The target is a 2Fe-2S iron-sulfur cluster binding domain-containing protein from Cellvibrionales, and the sequence used here may be a single domain of it. The site is a patch of hydrophobic side chains bordered by polar and charged ones.

Target sequence: MPKLVFENIDGSEQIVEAPVGHSVMLCAVEANVEAILADCGGACSCATCHCYVEGGVFPDPDPIESQMLGLVEDLKPESRLSCQLDVTDEMDGLRIKLPASQG

Starting binder, a 77-residue minibinder: SERARRRAIYRRLLREAKKEFRMDFVEYVEAKEELKEAKRKDAGSKRAKELQEEVNFFYNLLIKQINEIDELQRLLQ

A model of the two together, with the target as the first chain:
Amino acid sequence: MPKLVFENIDGSEQIVEAPVGHSVMLCAVEANVEAILADCGGACSCATCHCYVEGGVFPDPDPIESQMLGLVEDLKPESRLSCQLDVTDEMDGLRIKLPASQG
Amino acid sequence: SERARRRAIYRRLLREAKKEFRMDFVEYVEAKEELKEAKRKDAGSKRAKELQEEVNFFYNLLIKQINEIDELQRLLQ
């Protein structure tokens, strides 16, 4: 089972078990990763949890994710929506950087 | 001026279109997650097939909304 490394803005880390086929967002929610939980606020906002991931690991954003990314604050080239990122076997040790707690 | 008034209308329509897109995106993501769970249990089930149709519906809806948003943005440039 791959493990993801969630890195907070302050440099602290949380290592989370990530079942293959789960989204990165689902893994974070199940492990109570606070930055993701804080951004999710209510149930409907969990679908848009912004994170930063090294390029080339996941397929490029499709048009739908790209449109939603245009709505986030602090957009960077490595920005992704964690709900659109699905875990694979090859992702053990993958680092997921979290933005400052922003909607 | 007429131009300023027209641009104000387009900006309002753009805000409304983006709000609708965001709301429908949430439904799309929820349907996809439910589909994944249904497929884990029984990929050939009636439930999985119904959820696949729902995912397809929202995908097509969101694509149409992207095209609408793009057109409004073009009109504002």
């Amino acid at each position: 089972m791959p493990k993801l490394v969630f890195e907070n803005i302050d440099g602290s880390e949380q290592i989370v078990e990530a079942p293959v086929g789960h989204s990165v967002m689902l893994c974070a929610v199940e492990a109570n990763v606070e930055a993701i939980l804080a951004d999710c606020g209510g149930a409907c906002s969990c679908a848009t949890c912004h994170c930063y991931v090294e390029g080339g690991v996941f397929p490029d954003p499709d048009p739908i994710e790209s449109q939603m990314l245009g709505l986030v604050e602090d957009l960077k080239p490595e920005s992704r929506l964690s709900c659109q990122l699905d875990v694979t076997d090859e992702m053990d040790g993958l680092r997921i950087k979290l933005p400052a707690s922003q909607g | 001026s007429e131009r300023a008034r027209r641009r104000a209308i387009y900006r309002r329509l753009l805000r409304e279109a983006k709000k609708e897109f965001r709301m429908d995106f949430v439904e799309y993501v929820e349907a996809k997650e439910e589909l994944k769970e249904a497929k884990r249990k029984d990929a050939g089930s009636k439930r999985a097939k119904e959820l696949q149709e729902e995912v397809n519906f929202f995908y097509n809806l969101l694509i149409k909304q992207i095209n609408e948003i793009d057109e409004l943005q073009r009109l504002l440039q």

Every structure and change in binding described here comes from computation rather than measurement.

Two binder helices meet the site. On the first, Phe21 lies against target Ile64, Gln67 and Met68, while Phe25 reaches target Ile64, Met68, Leu81, Cys83 and Gln84. On the second, Tyr59, Leu62, Ile63 and Ile66 gather around target Ile64. Each step makes two mutations in the running best, initially the starting binder, so its outcome belongs to the pair.

Step 1 puts asparagine in place of Val29 and lysine in place of Glu33 on the binder; predicted affinity falls far below the running best. Val29 originally rests on target Cys83, and Glu33 grazes target Ser23, Leu26 and Cys83. The variant cannot be placed reliably, so its contacts are unknown. Making a nonpolar contact polar and reversing a nearby charge could both contribute.

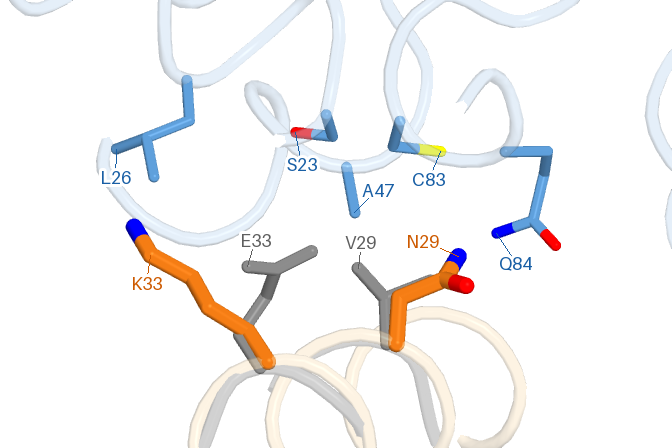
Asparagine in place of Val29 and lysine in place of Glu33, overlaid on the earlier pose near target Ser23, Leu26 and Cys83, with old side chains gray, new ones orange and target residues blue. In every panel, a dashed line is a polar contact in that particular model; the description keeps to bonds found in a majority of the models.

In step 2, the binder with asparagine in place of Phe21 and valine in place of Arg22 is predicted to be a much weaker hit than the running best. Asn21 hydrogen-bonds to target Gln67 but gives up the ring's packing against Ile64 and Met68. Val22 still meets target Met68, while binder Ile69 loses target Gln67. One hydrogen bond is probably poor compensation for so much nonpolar contact.

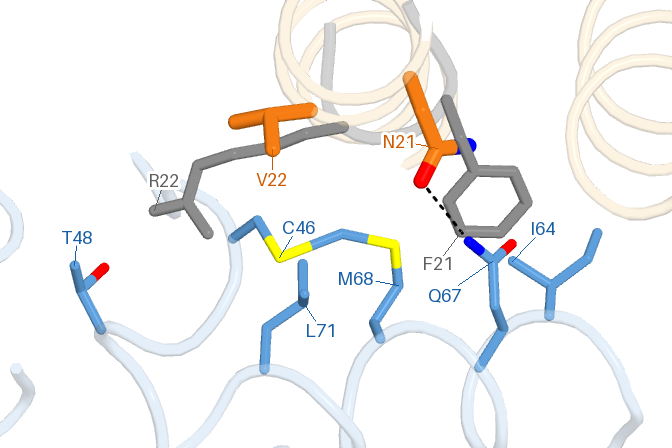
Asparagine in place of Phe21 and valine in place of Arg22, near target Ile64, Gln67 and Met68.

In step 3, the predicted outcome of arginine in place of Lys36 and leucine in place of Ile69 is a gain in binding. Arg36 keeps the salt bridge to target Asp86 and adds contact with Ser23 and a hydrogen bond to the Cys83 backbone. Arginine's broad, flat end can serve several partners at once, which may explain the gain. Leu69 meets target Gln67 as isoleucine did.

Nearby, binder Glu33 now lies against target Met25, and binder Arg40 reaches target His22 and the Gly21 backbone. Binder Phe21 and Phe25 lose touch with target Ile64 and Gln84, respectively. Both mutations are carried forward.

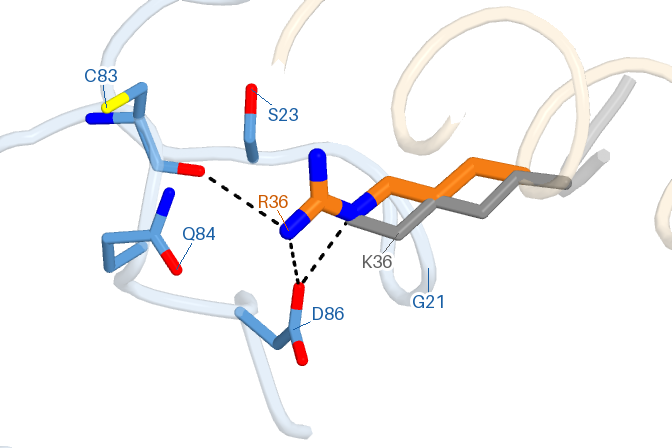
Arginine in place of Lys36, near target Ser23, Cys83 and Asp86.

Step 4 puts methionine in place of Tyr28 and valine in place of Ile63; computed affinity decreases relative to the running best. Both original side chains press against target Ile64, whereas their replacements only skim it, and binder Arg22 loses contact with target Leu71. The smaller pair probably leaves Ile64 less well covered.

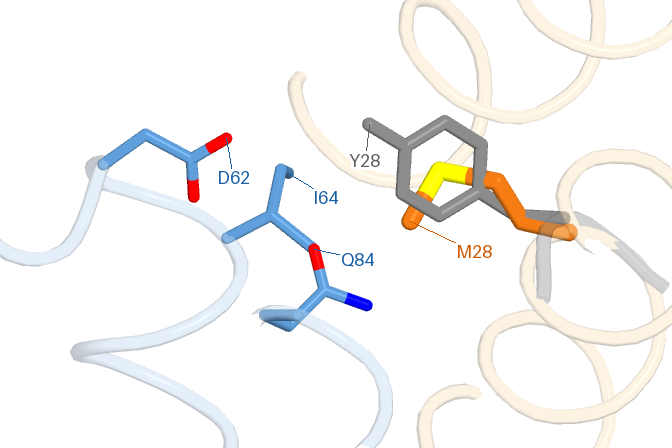
Methionine in place of Tyr28, near target Asp62, Ile64 and Gln84.

In step 5, the binder with isoleucine in place of both Arg40 and Leu62 is a far weaker predicted hit. In the running best, Arg40 hydrogen-bonds to the backbone of target Gly21 and leans on His22, while Leu62 touches target Ile64. No dependable pose emerges for the variant. An isoleucine side chain cannot supply that hydrogen bond, and its branching near the backbone may also fit poorly at position 62.

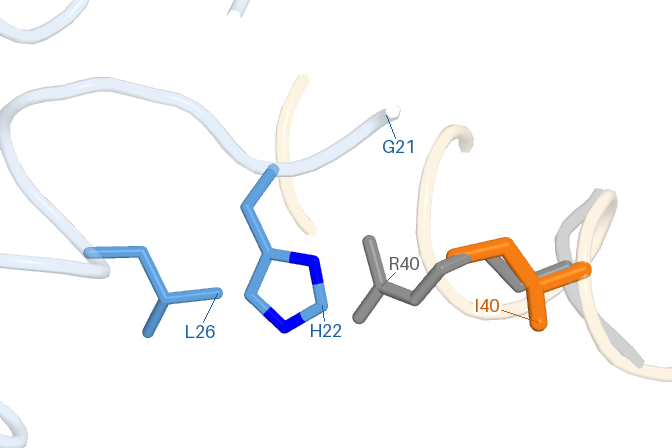
Isoleucine in place of Arg40, overlaid on the earlier pose near target Gly21, His22 and Leu26.

In step 6, the modelled outcome of alanine in place of Arg40 and phenylalanine in place of Leu62 is a large loss of binding. Phe62 retains contact with target Ile64, but Ala40 no longer reaches target Gly21 or His22. Binder Arg36 shifts its hydrogen bond from the backbone of target Cys83 to that of Gly21. Both steps that remove Arg40 fare badly, suggesting that it helps hold this loop, although both also alter Leu62.

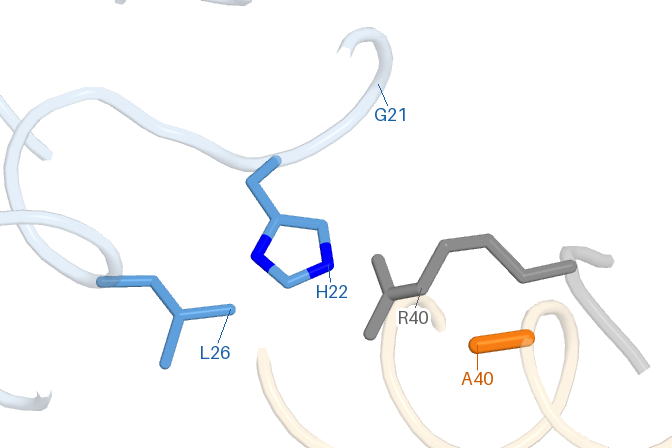
Alanine in place of Arg40, near target Gly21, His22 and Leu26.

Step 7 puts asparagine in place of Arg22 and glutamate in place of Lys32; predicted affinity drops below the running best. Arginine's long chain lies along target Met68 and Leu71, which the shorter asparagine hardly reaches, and binder Lys18 also loses Leu71. Glu32 preserves the hydrogen bond to target Gln84. Lost packing is a likely cause, though added negative charge may also be unwelcome on this acidic target.

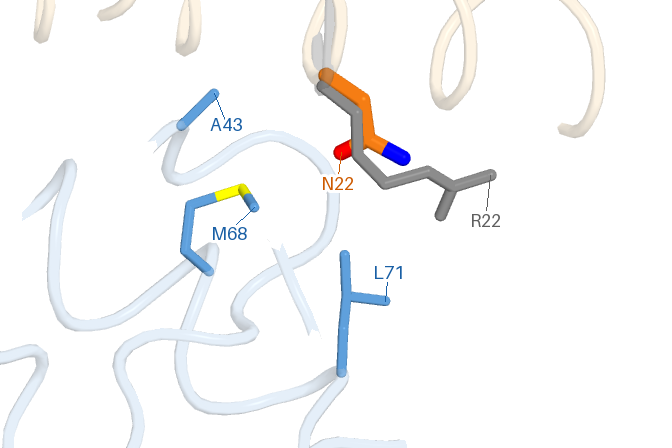
Asparagine in place of Arg22, near target Met68 and Leu71.

In step 8, the binder with histidine in place of Phe25 and leucine in place of Arg36 is expected to be a much weaker hit. Its position on the target is uncertain, so only the old contacts offer clues. Histidine brings polarity to a spot lined by target Ile64, Met68, Leu81 and Cys83. Leucine can form neither the salt bridge to target Asp86 nor the hydrogen bond to the Cys83 backbone.

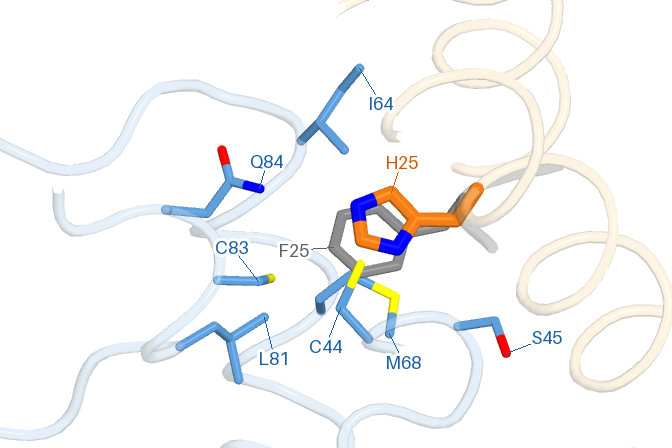
Histidine in place of Phe25, near target Ile64, Met68, Leu81 and Cys83.

In step 9, the computed outcome of isoleucine in place of Glu33 and phenylalanine in place of Leu69 is a steep loss of binding. Glu33 hydrogen-bonds to target Ser23 and rests on Met25, whereas Ile33 merely brushes Met25. Phe69 keeps contact with target Gln67. Binder Arg36 leaves target Ser23 and Cys83 for the Gly21 backbone, and binder Arg40 loses its bond there. Glutamate may therefore help organize a network involving both arginines.

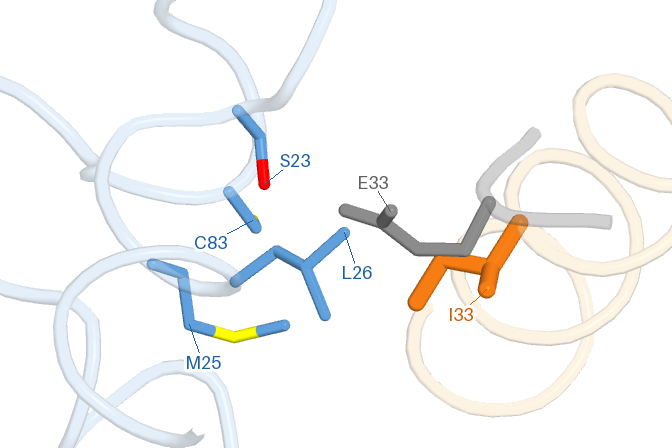
Isoleucine in place of Glu33, near target Ser23, Met25 and Cys83.

Step 10 puts lysine in place of Phe21 and alanine in place of Leu62; predicted affinity decreases sharply. Lys21 still lies against target Gln67 and Met68 and adds a hydrogen bond to Gln67, while Ala62 still touches target Ile64. The contacts alone do not explain the loss. Possibly a flexible charged chain and a lone methyl group bury less nonpolar surface than the residues they replace.

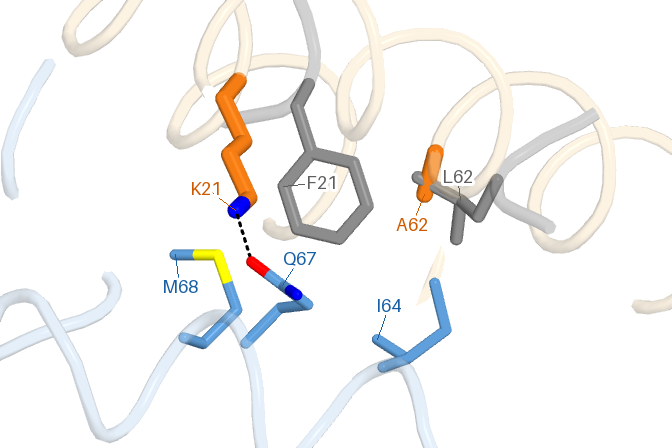
Lysine in place of Phe21 and alanine in place of Leu62, near target Ile64, Gln67 and Met68.

In step 11, the binder with glutamine in place of Phe25 and isoleucine in place of Val26 is modelled as a far weaker hit. It has no trustworthy pose from which to read new contacts. As in step 8, a polar side chain replaces the ring that sits among target Ile64, Met68, Leu81 and Cys83, a plausible source of trouble. Val26 only grazes target Ser45, and the effect of enlarging it cannot be separated out.

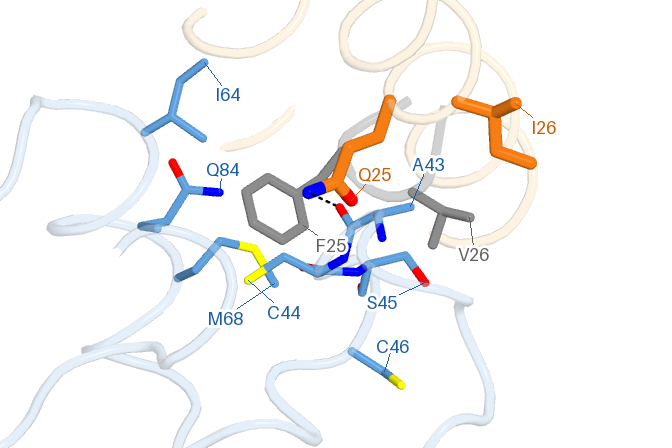
Glutamine in place of Phe25 and isoleucine in place of Val26, near target Ser45, Ile64 and Met68.

In step 12, the predicted outcome of glycine in place of Glu33 and lysine in place of Leu69 is a large loss of binding. Gly33 gives up target Ser23 and Met25, and Lys69 scarcely meets target Gln67, where leucine sat closely. Binder Arg36 and Arg40 lose the same contacts as in step 9, supporting the idea that Glu33 steadies them. Glycine's flexibility may also weaken the helix.

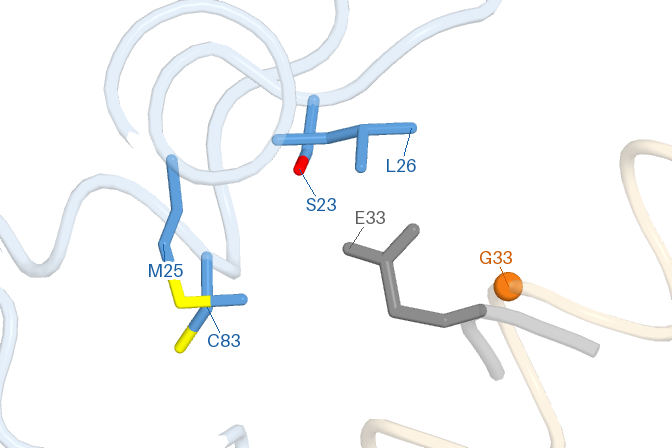
Glycine in place of Glu33, near target Ser23, Met25 and Cys83.

Step 13 puts isoleucine in place of Phe25 and serine in place of Ile66; computed affinity falls far short of the running best. Ile25 keeps target Met68 but loses Ile64, Leu81 and Cys83. Ser66 hydrogen-bonds to target Gln67 but no longer covers Pro63 or Ile64. Binder Arg22 and Leu69 also lose packing, though Phe21 gains target Leu71. Hydrophobic character alone seems insufficient at position 25, where the ring's reach probably matters too.

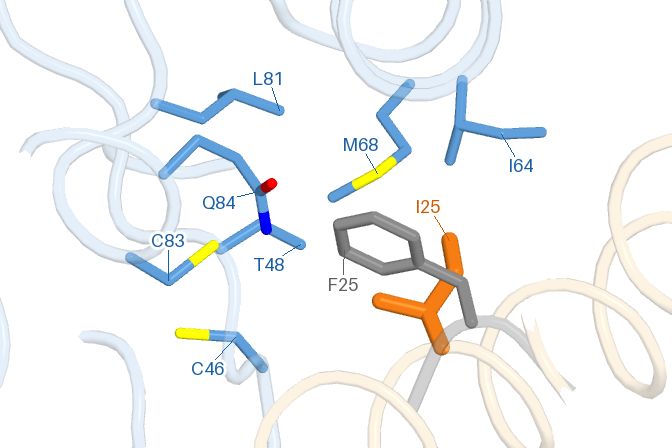
Isoleucine in place of Phe25, near target Ile64, Met68, Leu81 and Cys83.

In step 14, the binder with alanine in place of Val26 and valine in place of Ile66 is a stronger predicted hit than the running best. Ala26 settles against target Ser45, which valine only grazed, and Val66 retains target Pro63, Ile64 and Gln67. Binder Val29 gains target Cys44 and binder Phe21 regains target Ile64, although binder Tyr28 loosens from it. Trimming side chains while keeping them nonpolar may let the helices sit closer to the target. Both mutations join the running best.

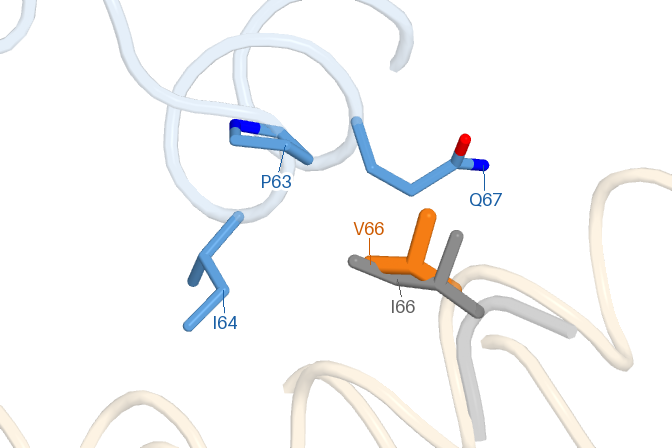
Valine in place of Ile66, near target Pro63, Ile64 and Gln67.

In step 15, the expected outcome of arginine in place of Tyr28 and phenylalanine in place of Tyr59 is a loss of binding. Tyr28 lightly touches target Asp62, Ile64 and Gln84, while Arg28 brushes only Gln84. Phe59 stays on target Ile64. Elsewhere, binder Val29 loses target Cys44, and binder Lys32 and Arg36 lose their hydrogen bonds to target Gln84 and Cys83. This suggests that the first helix sits less well.

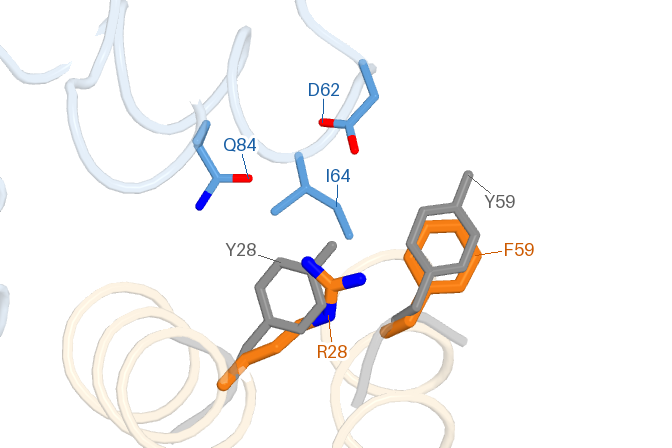
Arginine in place of Tyr28 and phenylalanine in place of Tyr59, near target Asp62, Ile64 and Gln84.

Step 16 puts glutamine in place of Lys18 and arginine in place of Glu30; predicted affinity roughly matches the running best. Gln18 rests on target Leu71 as lysine does, and neither residue at position 30 makes lasting contact. Binder Asp70 and Gln73 gain hydrogen bonds to target Gln67, while binder Arg36 and Arg40 lose theirs to the target backbone. These changes may offset each other, and the mutations are not kept.

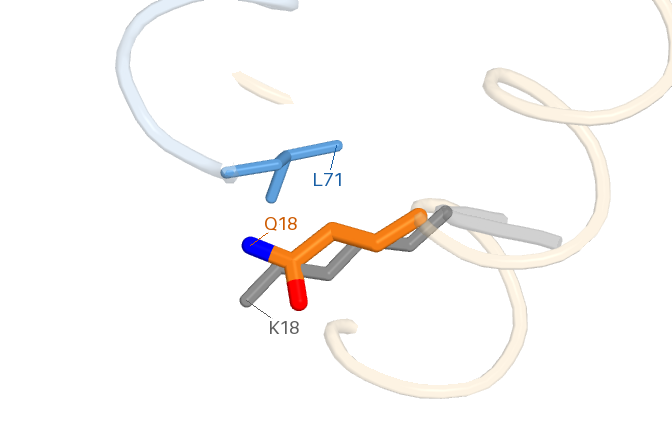
Glutamine in place of Lys18, near target Leu71.

In step 17, the binder with leucine in place of Val29 and aspartate in place of Glu33 is predicted to be a much weaker hit. Leu29 keeps target Cys83 but loses Cys44. Asp33 carries glutamate's charge on a shorter chain and no longer holds target Ser23 or Met25. Binder Arg36 again moves to target Gly21, and binder Lys32 loses its bond to target Gln84. Length appears to matter at position 33, though the bulkier leucine may share the blame.

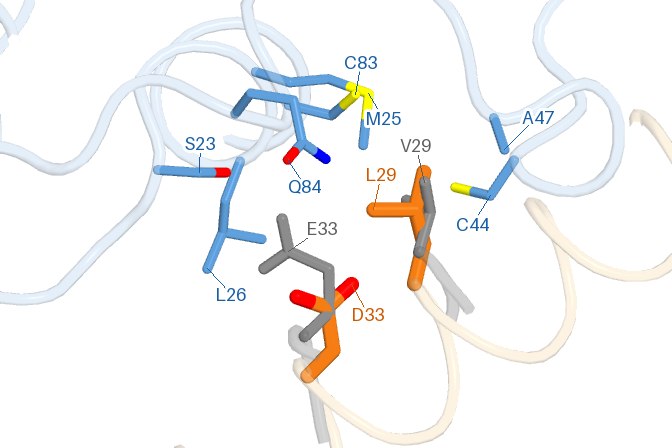
Leucine in place of Val29 and aspartate in place of Glu33, near target Ser23, Met25, Cys44 and Cys83.

The best design overall comes from step 14 and is predicted to bind better than the start. It carries alanine in place of Val26, arginine in place of Lys36, valine in place of Ile66 and leucine in place of Ile69.

Final sequence: SERARRRAIYRRLLREAKKEFRMDFAEYVEAKEELREAKRKDAGSKRAKELQEEVNFFYNLLIKQVNELDELQRLLQ

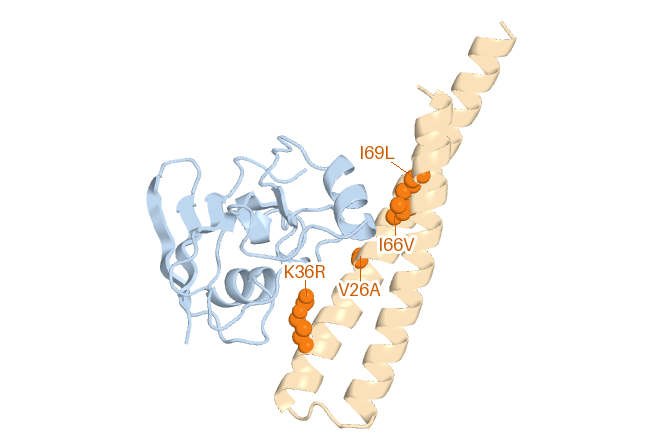
The whole final complex, with the target pale blue, the binder pale orange and the side chains that differ from the start as orange spheres.

For this target, the predictions favor a hydrophobic center with long polar side chains at its edge, though paired mutations leave each position's role an inference. The center wants phenylalanine at binder positions 21 and 25, over target Ile64 and Met68, with Tyr59, Leu62 and Ile63 enclosing Ile64 from the second helix. Small nonpolar residues suit binder positions 26, 29 and 66. Leucine at 69 covers target Gln67, and a long chain at 22 reaches target Met68 and Leu71.

At the edge, the favored arrangement pairs binder Lys32 with target Gln84, Glu33 with target Ser23, Arg36 with target Asp86 and the Cys83 backbone, and Arg40 with the backbone of target Gly21. The predictions argue against making either central phenylalanine polar or smaller, thinning the cover over target Ile64, shortening Glu33 or removing its charge, and replacing Arg36 or Arg40 with a nonpolar residue.